Design review of an antibody Fv against XkdR

A lysine on a loop of XkdR, a protein of the bacterial phage-like element PBSX, is the landmark of this site: both chains of the starting antibody Fv reach it. All structures and binding effects described here are computational predictions, and none has been measured.

Target sequence: MRLSEAIKHLAVGAVDAESPVELLPAEVVSVSPVEIKLKENSKLIIPEDAIIIPKRMQSGGDDALEPGDRLMTAALTGGQSFFILDKV

Starting design: VH: QVQLVESGGGVVRPGRSLRLSCAASGFTFSSSAMNWVRQAPGKGLEWVAYITHNGALKYYRDSVKGRFTISRDDSKNTLYLQMNSLRTEDTAVYYCARASAVRIGRNIYVPIMDVWGLGTTVTVSS VL: DIVMTQSPLSLSVTPGEPASISCRSSQSLVDYNGQNLLDWYLQKPGHSPQLLIYLASNRASGVPDRFSGSGSGTEYTLKISRVEAEDVGVYYCMQTLSDPLTFGQGTKLEIK

In silico complex, binder last:
């Protein structure tokens, strides 16, 4: 699924739930455990238990995360989970 | 108990360098992000630099980028600010401050500067 | 950069009377989760700054309940219900939404 199609799908869900999807750029702070820092909220560190990491980016994956990696994330329904969309 | 103590300030001419140190005690230094904040004589507070708990990410105000380097040595519980090419406008008291993330709710963290040092004075003059 | 503007810049208060300090930001300080990313600090004469209020309205540990914060979006207020002599100093608001972190100019509180 292309990023544009994923955005459209998430936007429809947010309207129905009144929980708008936020696309939030981030940077990887650490990988053991995984932590990310939101660029638009520069002091907010998101812990691993709130991050949904694609298998390819997990430890041992073909595109494993490294500190300093730049990411685009989606804040999911309820604002309590962050899905890593891709490195940017 | 929780304490930050800066040192390394002094009087220098423009173009020279200084290295500031911030000694931390009473908490797990390696778990905390750190800031440098400065205050010019008779002026307000100005954020200078930030370093993540593991040193992976470093951020600077535009006016010091390329001249200042924030770093940390967790084995010594010490934060550093290397200040090169000093200018008269860098004259200030320099504070280090702990950037703690306080969890509120499930995934909401509040970044706070909850512990500040006493400050060290840097004077850059001819 | 987000510009933080405080008013008044100086305030002289009779002990026991209330005080109010406002802070305005050049853009909304509301994050993705609806939180107002605005902190208040007090710097007493001859001392380093100390945190008073975080997330616009939460008192830091050890801060007396006569201090309260309110506001949202671009306008925020710090109130002291009854000013005491120990409240003398300079009050700063600071935004934590985006780099660079920025402070207001400060509000000097004095006792009449």
């Amino acid at each position: 699924m292309r990023l544009s199609e994923a955005i459209k799908h998430l936007a429809v869900g947010a309207v129905d739930a009144e929980s708008p999807v936020e696309l939030l750029p981030a940077e990887v702070v650490s990988v053991s455990p995984v932590e990310i820092k939101l660029k638009e909220n520069s002091k907010l560190i998101i812990p691993e238990d709130a991050i949904i990491i694609p298998k390819r980016m997990q430890s041992g994956g073909d595109d494993a995360l490294e500190p300093g990696d730049r990411l685009m994330t989606a804040a999911l329904t309820g604002g309590q989970s962050f899905f890593i969309l891709d490195k940017v | 108990q929780v304490q930050l103590v800066e040192s390394g300030g002094g009087v220098v001419r423009p173009g020279r360098s200084l290295r500031l140190s911030c000694a931390a005690s009473g908490f797990t230094f390696s778990s905390s992000a750190m800031n440098w904040v400065r205050q010019a004589p008779g002026k307000g507070l100005e954020w200078v630099a930030y370093i993540t708990h593991n040193g992976a990410l470093k951020y600077y105000r535009d006016s010091v980028k390329g001249r200042f380097t924030i770093s940390r040595d967790d084995s010594k519980n010490t934060l550093y600010l290397q200040m090169n090419s000093l200018r008269t406008e860098d004259t200030a008291v320099y504070y280090c401050a702990r950037a703690s993330a306080v969890r509120i709710g499930r995934n909401i963290y509040v970044p706070i500067m909850d512990v500040w040092g006493l400050g060290t004075t840097v004077t850059v003059s001819s | 950069d987000i510009v933080m503007t405080q008013s008044p810049l100086s305030l002289s208060v009779t002990p026991g009377e209330p005080a109010s300090i406002s802070c305005r930001s050049s853009q909304s300080l509301v994050d993705y989760n609806g939180q107002n990313l605005l902190d208040w600090y007090l710097q007493k004469p001859g001392h380093s700054p100390q945190l008073l209020i975080y997330l616009a309205s939460n008192r830091a540990s050890g801060v007396p309940d006569r201090f309260s914060g309110s506001g949202s979006g671009t306008e925020y207020t710090l109130k002291i219900s009854r000013v005491e002599a120990e409240d003398v100093g300079v009050y700063y608001c600071m935004q934590t939404l985006s780099d660079p972190l920025t402070f207001g100019q400060g509000t000097k509180l004095e006792i009449k």

Binder residues are marked HC (heavy chain) or LC (light chain), and unmarked residues belong to the target. Numbering is sequential along each chain and follows no antibody scheme.

At the start, that lysine, Lys43, hydrogen-bonds to HC Asn35 and lies against HC Pro111 and LC Leu101. CDR-H2 covers Glu27, Val29, Glu35 and Lys37, while CDR-L1 meets a hydrophobic patch including Leu24, Leu38, Leu44 and Phe82. Each variant is built on and compared with the best design so far, called the parent.

1. HC Leu57Met/Arg106Trp with LC Leu97Asp/Leu101Val changes three loops. In the parent, HC Leu57 rests on Glu27 and Lys37, HC Arg106 grazes Gln80, LC Leu97 shares a backbone hydrogen bond with Ser42, and LC Leu101 touches Lys43. For binding to the target, the set is predicted to be harmful. No reliable pose emerges, and no single change can be blamed.

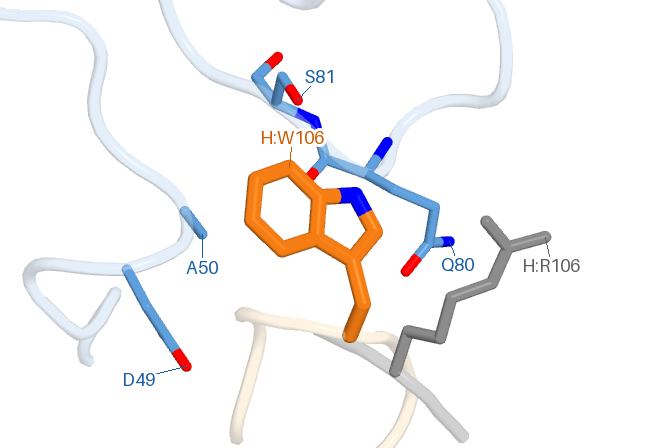
HC Arg106Trp is overlaid on the parent's pose, with the old side chain gray, the new one orange, and target Asp49, Ala50, Gln80 and Ser81 blue. These views use one predicted model apiece and draw its polar contacts as dashes; the text counts only contacts that most of the models share.

2. HC Leu57Gln alone replaces the CDR-H2 leucine lying against Glu27 and Lys37. The modelled interface is worse than the parent's, and the variant cannot be placed with confidence. A polar amide may be a poor substitute for leucine against the aliphatic stems of these charged residues.

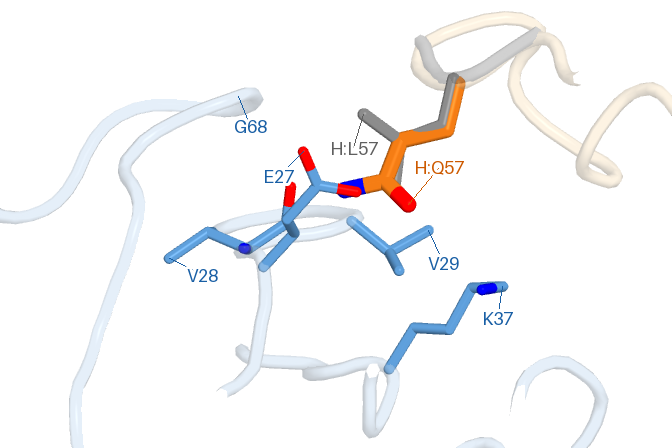
HC Leu57Gln is overlaid on the parent's pose near Glu27, Val29 and Lys37.

3. HC Arg106Gly with LC Thr96Glu alters two marginal contacts: the arginine brushes Gln80, and the threonine skims Asn41, Ser42 and Lys43. Predicted recognition of the target improves, and this variant becomes the parent. HC Gly106 has no lasting contact and LC Glu96 only just reaches Lys43, but HC Tyr109 gains a hydrogen bond to Glu35 and HC Asn107 meets Pro47. A more flexible CDR-H3 or a negative charge near the lysine could be responsible.

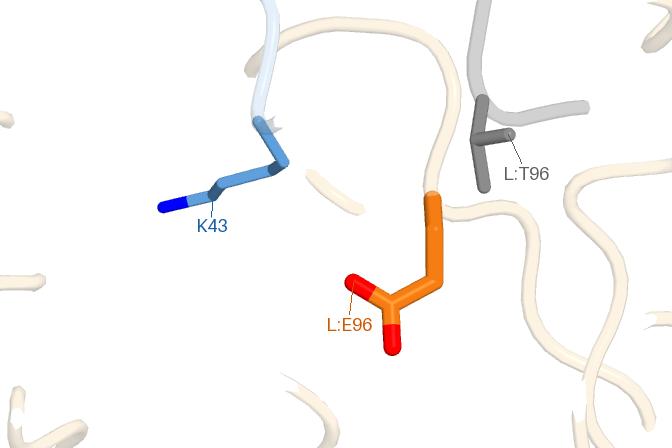
LC Thr96Glu is shown with target Lys43.

4. LC Ser98Gly removes a CDR-L3 side chain at a position lightly touching Asn41. For this binder, the change is expected to hinder binding. The pose becomes uncertain, which so slight a contact does not explain; glycine may loosen the loop.

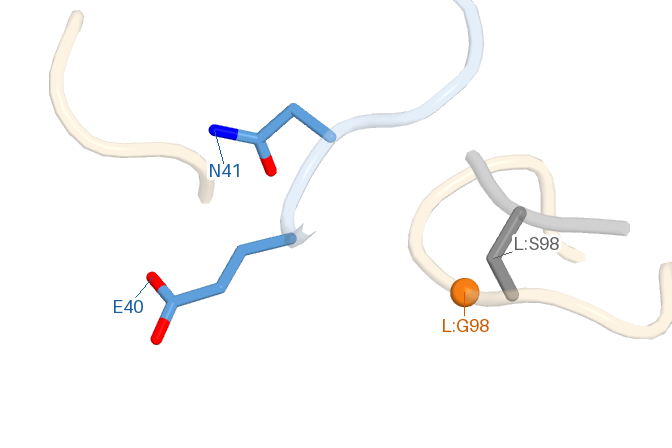
LC Ser98Gly is shown beside Glu40 and Asn41.

5. HC Asn107Val puts a branched hydrophobic residue in CDR-H3, where asparagine lies against Pro47 and Asp49. Computed affinity turns out lower. The valine sits on Leu44 and Ile46, while HC Ile108 loses those same partners and gains a backbone hydrogen bond to Ile45. In this loop, valine seems to displace its neighbour's packing more than add to it.

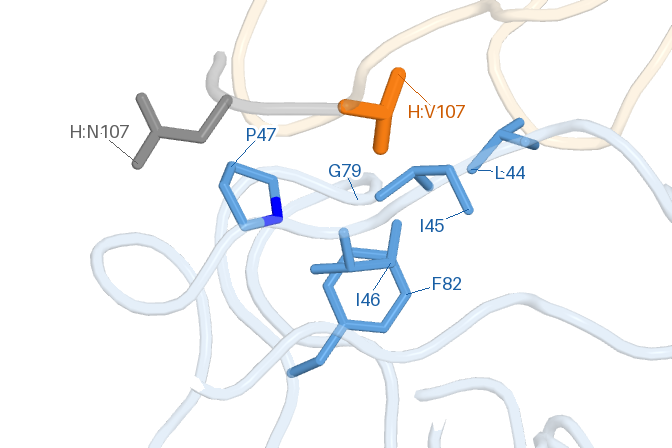
HC Asn107Val is shown near Leu44, Ile46 and Pro47, with the parent overlaid on the new pose.

6. HC Thr52Leu/Asn107Val pairs that replacement of the asparagine with a change to the CDR-H2 threonine touching Val29. For target binding, the pair is predicted to be inconsequential, so the parent stays. The pose shifts: HC Leu52 meets Ile45, HC Val107 meets Leu44 and Phe82, and HC Arg103 forms a salt bridge with Asp49. HC Asn54 loses its hydrogen bond to the Val29 backbone, and gains and losses may cancel.

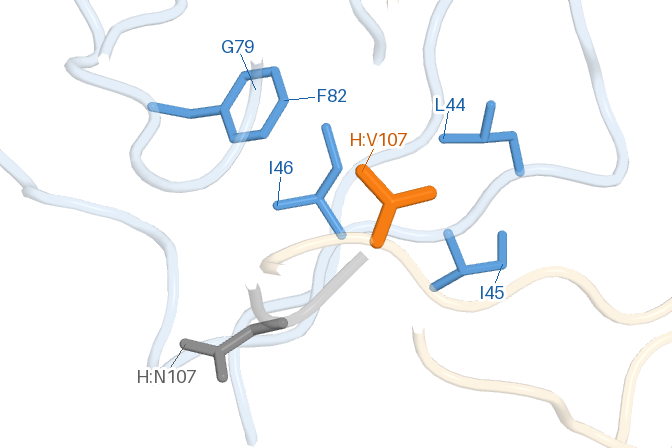
HC Asn107Val is shown near Leu44, Ile46 and Phe82, with the parent overlaid on the new pose.

7. HC Tyr59Asn/Ile108Thr comes with LC Tyr32His/Leu101Asn. HC Tyr59 hydrogen-bonds to Glu27 and leans on Lys37, while HC Ile108 covers Leu44, Ile46 and Phe82. LC Tyr32 touches Gly79 and Phe82, and LC Leu101 touches Lys43. The modelled interface is far worse than the parent's, with no dependable pose. Making all four side chains smaller and more polar probably removes too much packing.

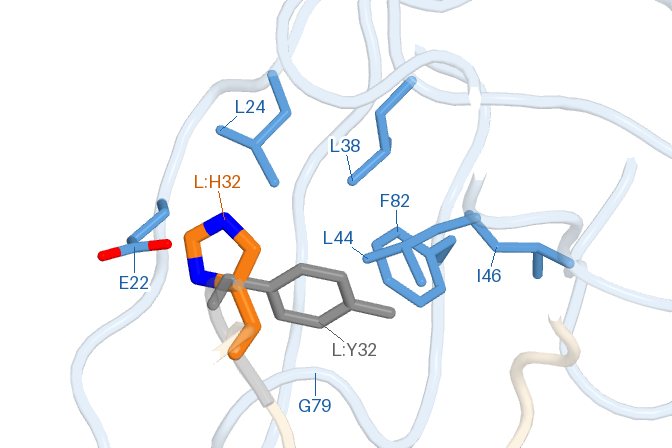
LC Tyr32His is shown with Leu24, Leu38, Gly79 and Phe82.

8. HC Val110Thr/Pro111Gly comes with LC Tyr32Phe/Leu101Ser. HC Val110 grazes Lys43 and Leu44, HC Pro111 rests on Lys43 and Ile45, and the LC residues sit as just described. Predicted recognition improves, and all four changes carry forward. HC Thr110 hydrogen-bonds to the Lys43 backbone through both main chain and side chain, while HC Gly111 and LC Ser101 only brush that lysine. LC Phe32 adds Leu24, Leu38 and Leu44 to its contacts. Backbone pairing and a better-buried ring are both plausible causes.

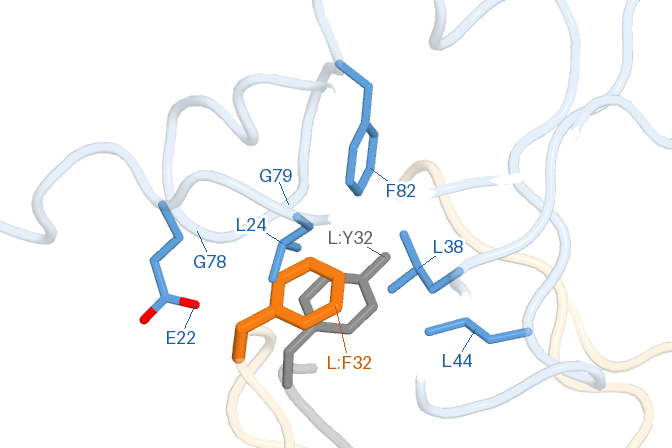
LC Tyr32Phe is shown with Leu24, Leu38, Leu44 and Phe82.

9. HC His53Tyr/Asn107Val comes with LC Phe32Tyr/Glu96Ser. HC His53 hydrogen-bonds to Glu35, and HC Asn107 now lies on Leu44 and Ile46 while bonding to the Gly79 backbone. LC Phe32 covers the hydrophobic patch, and the LC Glu96 backbone bonds to Asn41. The set is computed to be binding-neutral and is not kept. HC Tyr53 and LC Ser96 preserve their hydrogen bonds, HC Val107 touches Leu44, and LC Tyr32 loses Leu44 and Gly79. Opposing effects could be hidden here.

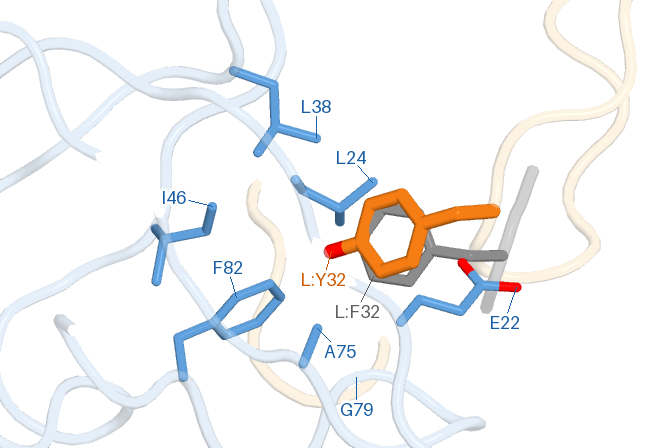
LC Phe32Tyr is shown with Leu24, Leu38, Gly79 and Phe82.

10. HC Asn107Val is made alone on the current parent, removing the amide that sits on Leu44 and Ile46 and bonds to Gly79. Predicted affinity turns out far higher, and this variant becomes the parent. Valine contacts Leu44, Ile46 and Phe82, while HC Gly106 takes up a backbone hydrogen bond with Gly79. The contrast with variant 5 suggests that the changes of variant 8 prepare the loop, placing this position over the hydrophobic patch already. The other changes in variant 9 apparently combine to mask the gain.

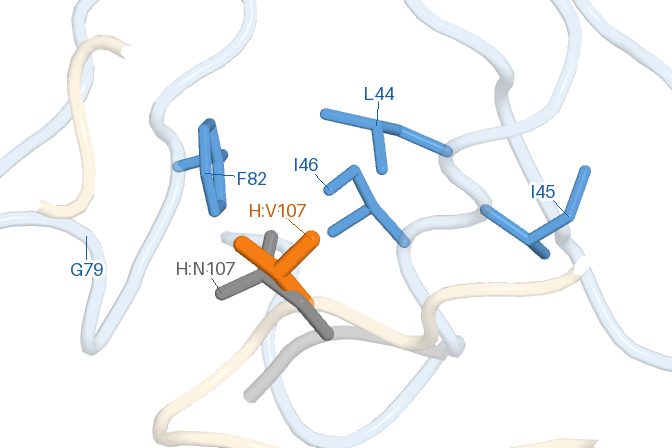
HC Asn107Val is shown with Leu44, Ile46, Gly79 and Phe82.

11. HC Leu57Lys comes with LC Leu37Ile/Leu97Asn/Ser101Arg. HC Leu57 rests on Val29 and Lys37. LC Leu37 grazes Asn41, the LC Leu97 backbone bonds to it, and LC Ser101 hydrogen-bonds to Lys43. For binding, the set is predicted to be very harmful. HC Lys57 forms a salt bridge with Glu27 but leaves Val29, LC Asn97 loses the backbone bond, and LC Arg101 brings positive charge close to Lys43. Repulsion is a likely contributor, though it is not isolated.

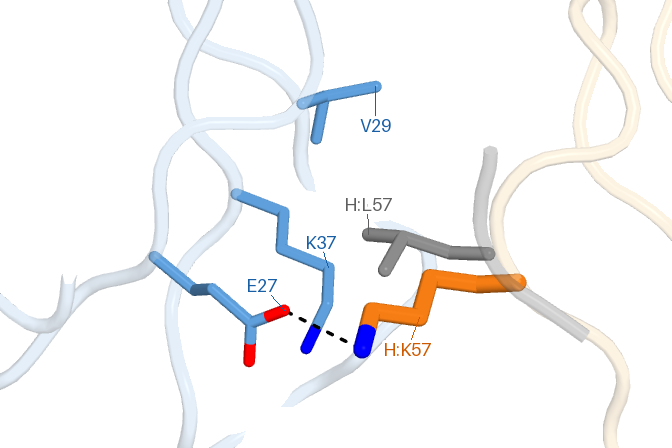
HC Leu57Lys is shown with Glu27, Val29 and Lys37.

12. HC Ile104Val trims a CDR-H3 residue with no persistent target contact. The modelled interface is about equal to that of the parent, which stays. Valine also remains clear of the target, so the missing carbon probably matters little.

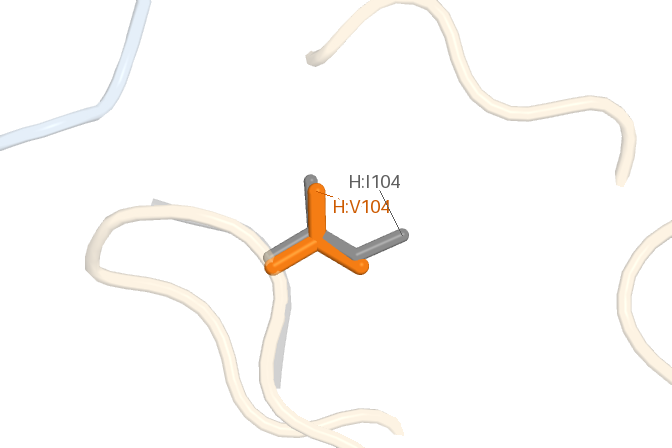
HC Ile104Val is shown with no target residue near enough to draw.

13. HC Asn35Val/Tyr50Glu changes a CDR-H1 asparagine that now only skims Lys43 and a CDR-H2 tyrosine pressed against it. Predicted recognition is poorer than in the parent. HC Glu50 forms salt bridges with Lys37 and Lys43, while HC Val35 has no stable contact. The ion pairs may not repay the cost of stripping water from a carboxylate and losing the ring, though the valine could also be at fault.

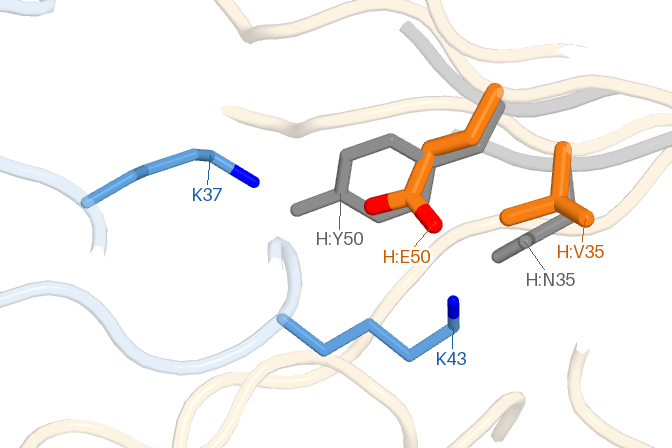
HC Asn35Val/Tyr50Glu is shown with Lys37 and Lys43.

14. HC Val107Ile adds one carbon to the side chain seated on Leu44, Ile46 and Phe82. For this binder, the change is expected to hinder binding. Isoleucine keeps Leu44 and Phe82 but loses Ile46, suggesting that shape matters here as well as hydrophobicity.

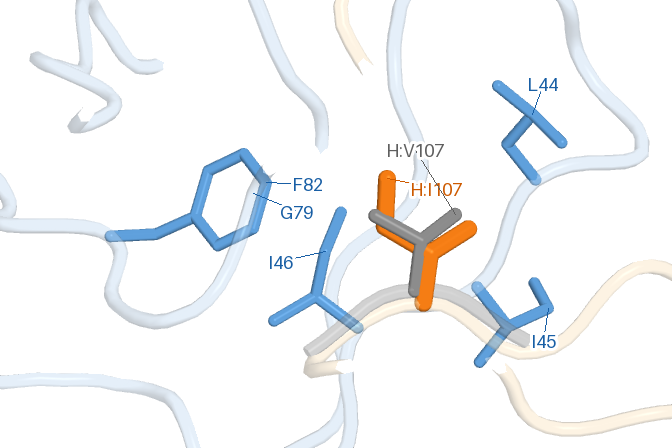
HC Val107Ile is shown with Leu44, Ile46 and Phe82.

15. HC His53Lys replaces the histidine that hydrogen-bonds to Glu35. Computed affinity turns out essentially unchanged, and the parent stays. Lysine makes a salt bridge with the same glutamate, apparently exchanging one polar contact for another of similar worth.

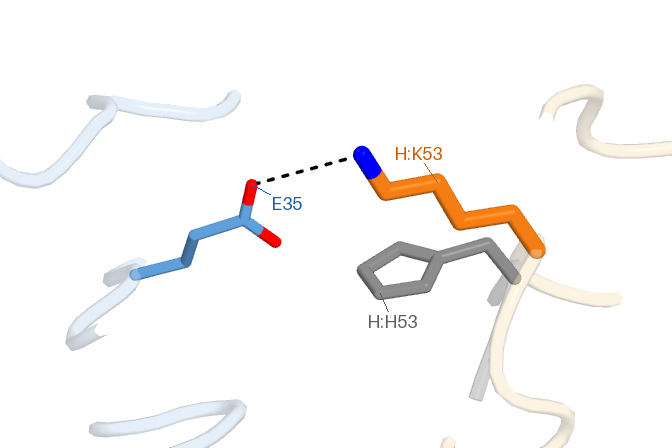
HC His53Lys is shown with Glu35.

The best design is variant 10, which is predicted to bind far better than the start. It carries HC Arg106Gly/Asn107Val/Val110Thr/Pro111Gly and LC Tyr32Phe/Thr96Glu/Leu101Ser.

Final design: VH: QVQLVESGGGVVRPGRSLRLSCAASGFTFSSSAMNWVRQAPGKGLEWVAYITHNGALKYYRDSVKGRFTISRDDSKNTLYLQMNSLRTEDTAVYYCARASAVRIGGVIYTGIMDVWGLGTTVTVSS VL: DIVMTQSPLSLSVTPGEPASISCRSSQSLVDFNGQNLLDWYLQKPGHSPQLLIYLASNRASGVPDRFSGSGSGTEYTLKISRVEAEDVGVYYCMQELSDPSTFGQGTKLEIK

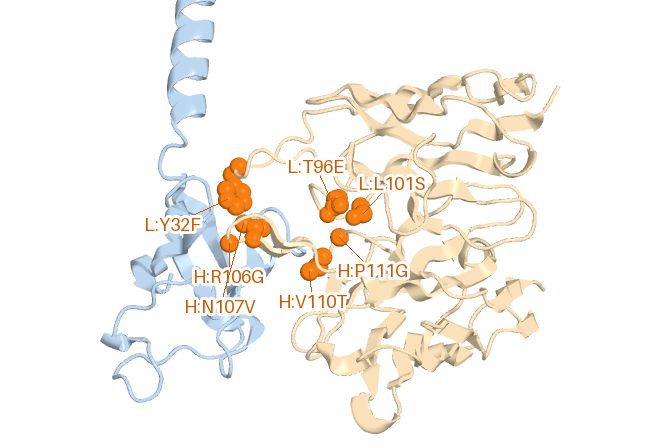
The final complex is shown with the target pale blue, the binder pale orange, and side chains that differ from the start as orange spheres.

The predictions favor a binder that pairs with the target's backbone and covers its hydrophobic patch. In CDR-H3, HC Gly106, HC Ile108 and HC Thr110 make main-chain hydrogen bonds to Gly79, Ile45 and Lys43, respectively. At HC 107, valine is preferred to asparagine or isoleucine against Leu44, Ile46 and Phe82, but its advantage appears only with the changes of variant 8 in place. A nonpolar aromatic ring at LC 32 covers Leu24, Leu38 and Phe82, although its separate contribution is untested.

Around Lys43, the favored arrangement has an aromatic HC Tyr50, an acidic LC Asp99 and a small, polar LC Ser101, with the CDR-L3 backbone holding Asn41. Leucine is preferred at HC 57, while HC 53 accepts histidine or lysine opposite Glu35. The predictions argue against glycine at LC 98 and, on the evidence of combined changes, against positive charge beside Lys43 or wholesale polar replacement of packing residues. A new salt bridge is not enough to justify a change: none of the variants that introduce one through a changed side chain improves predicted binding.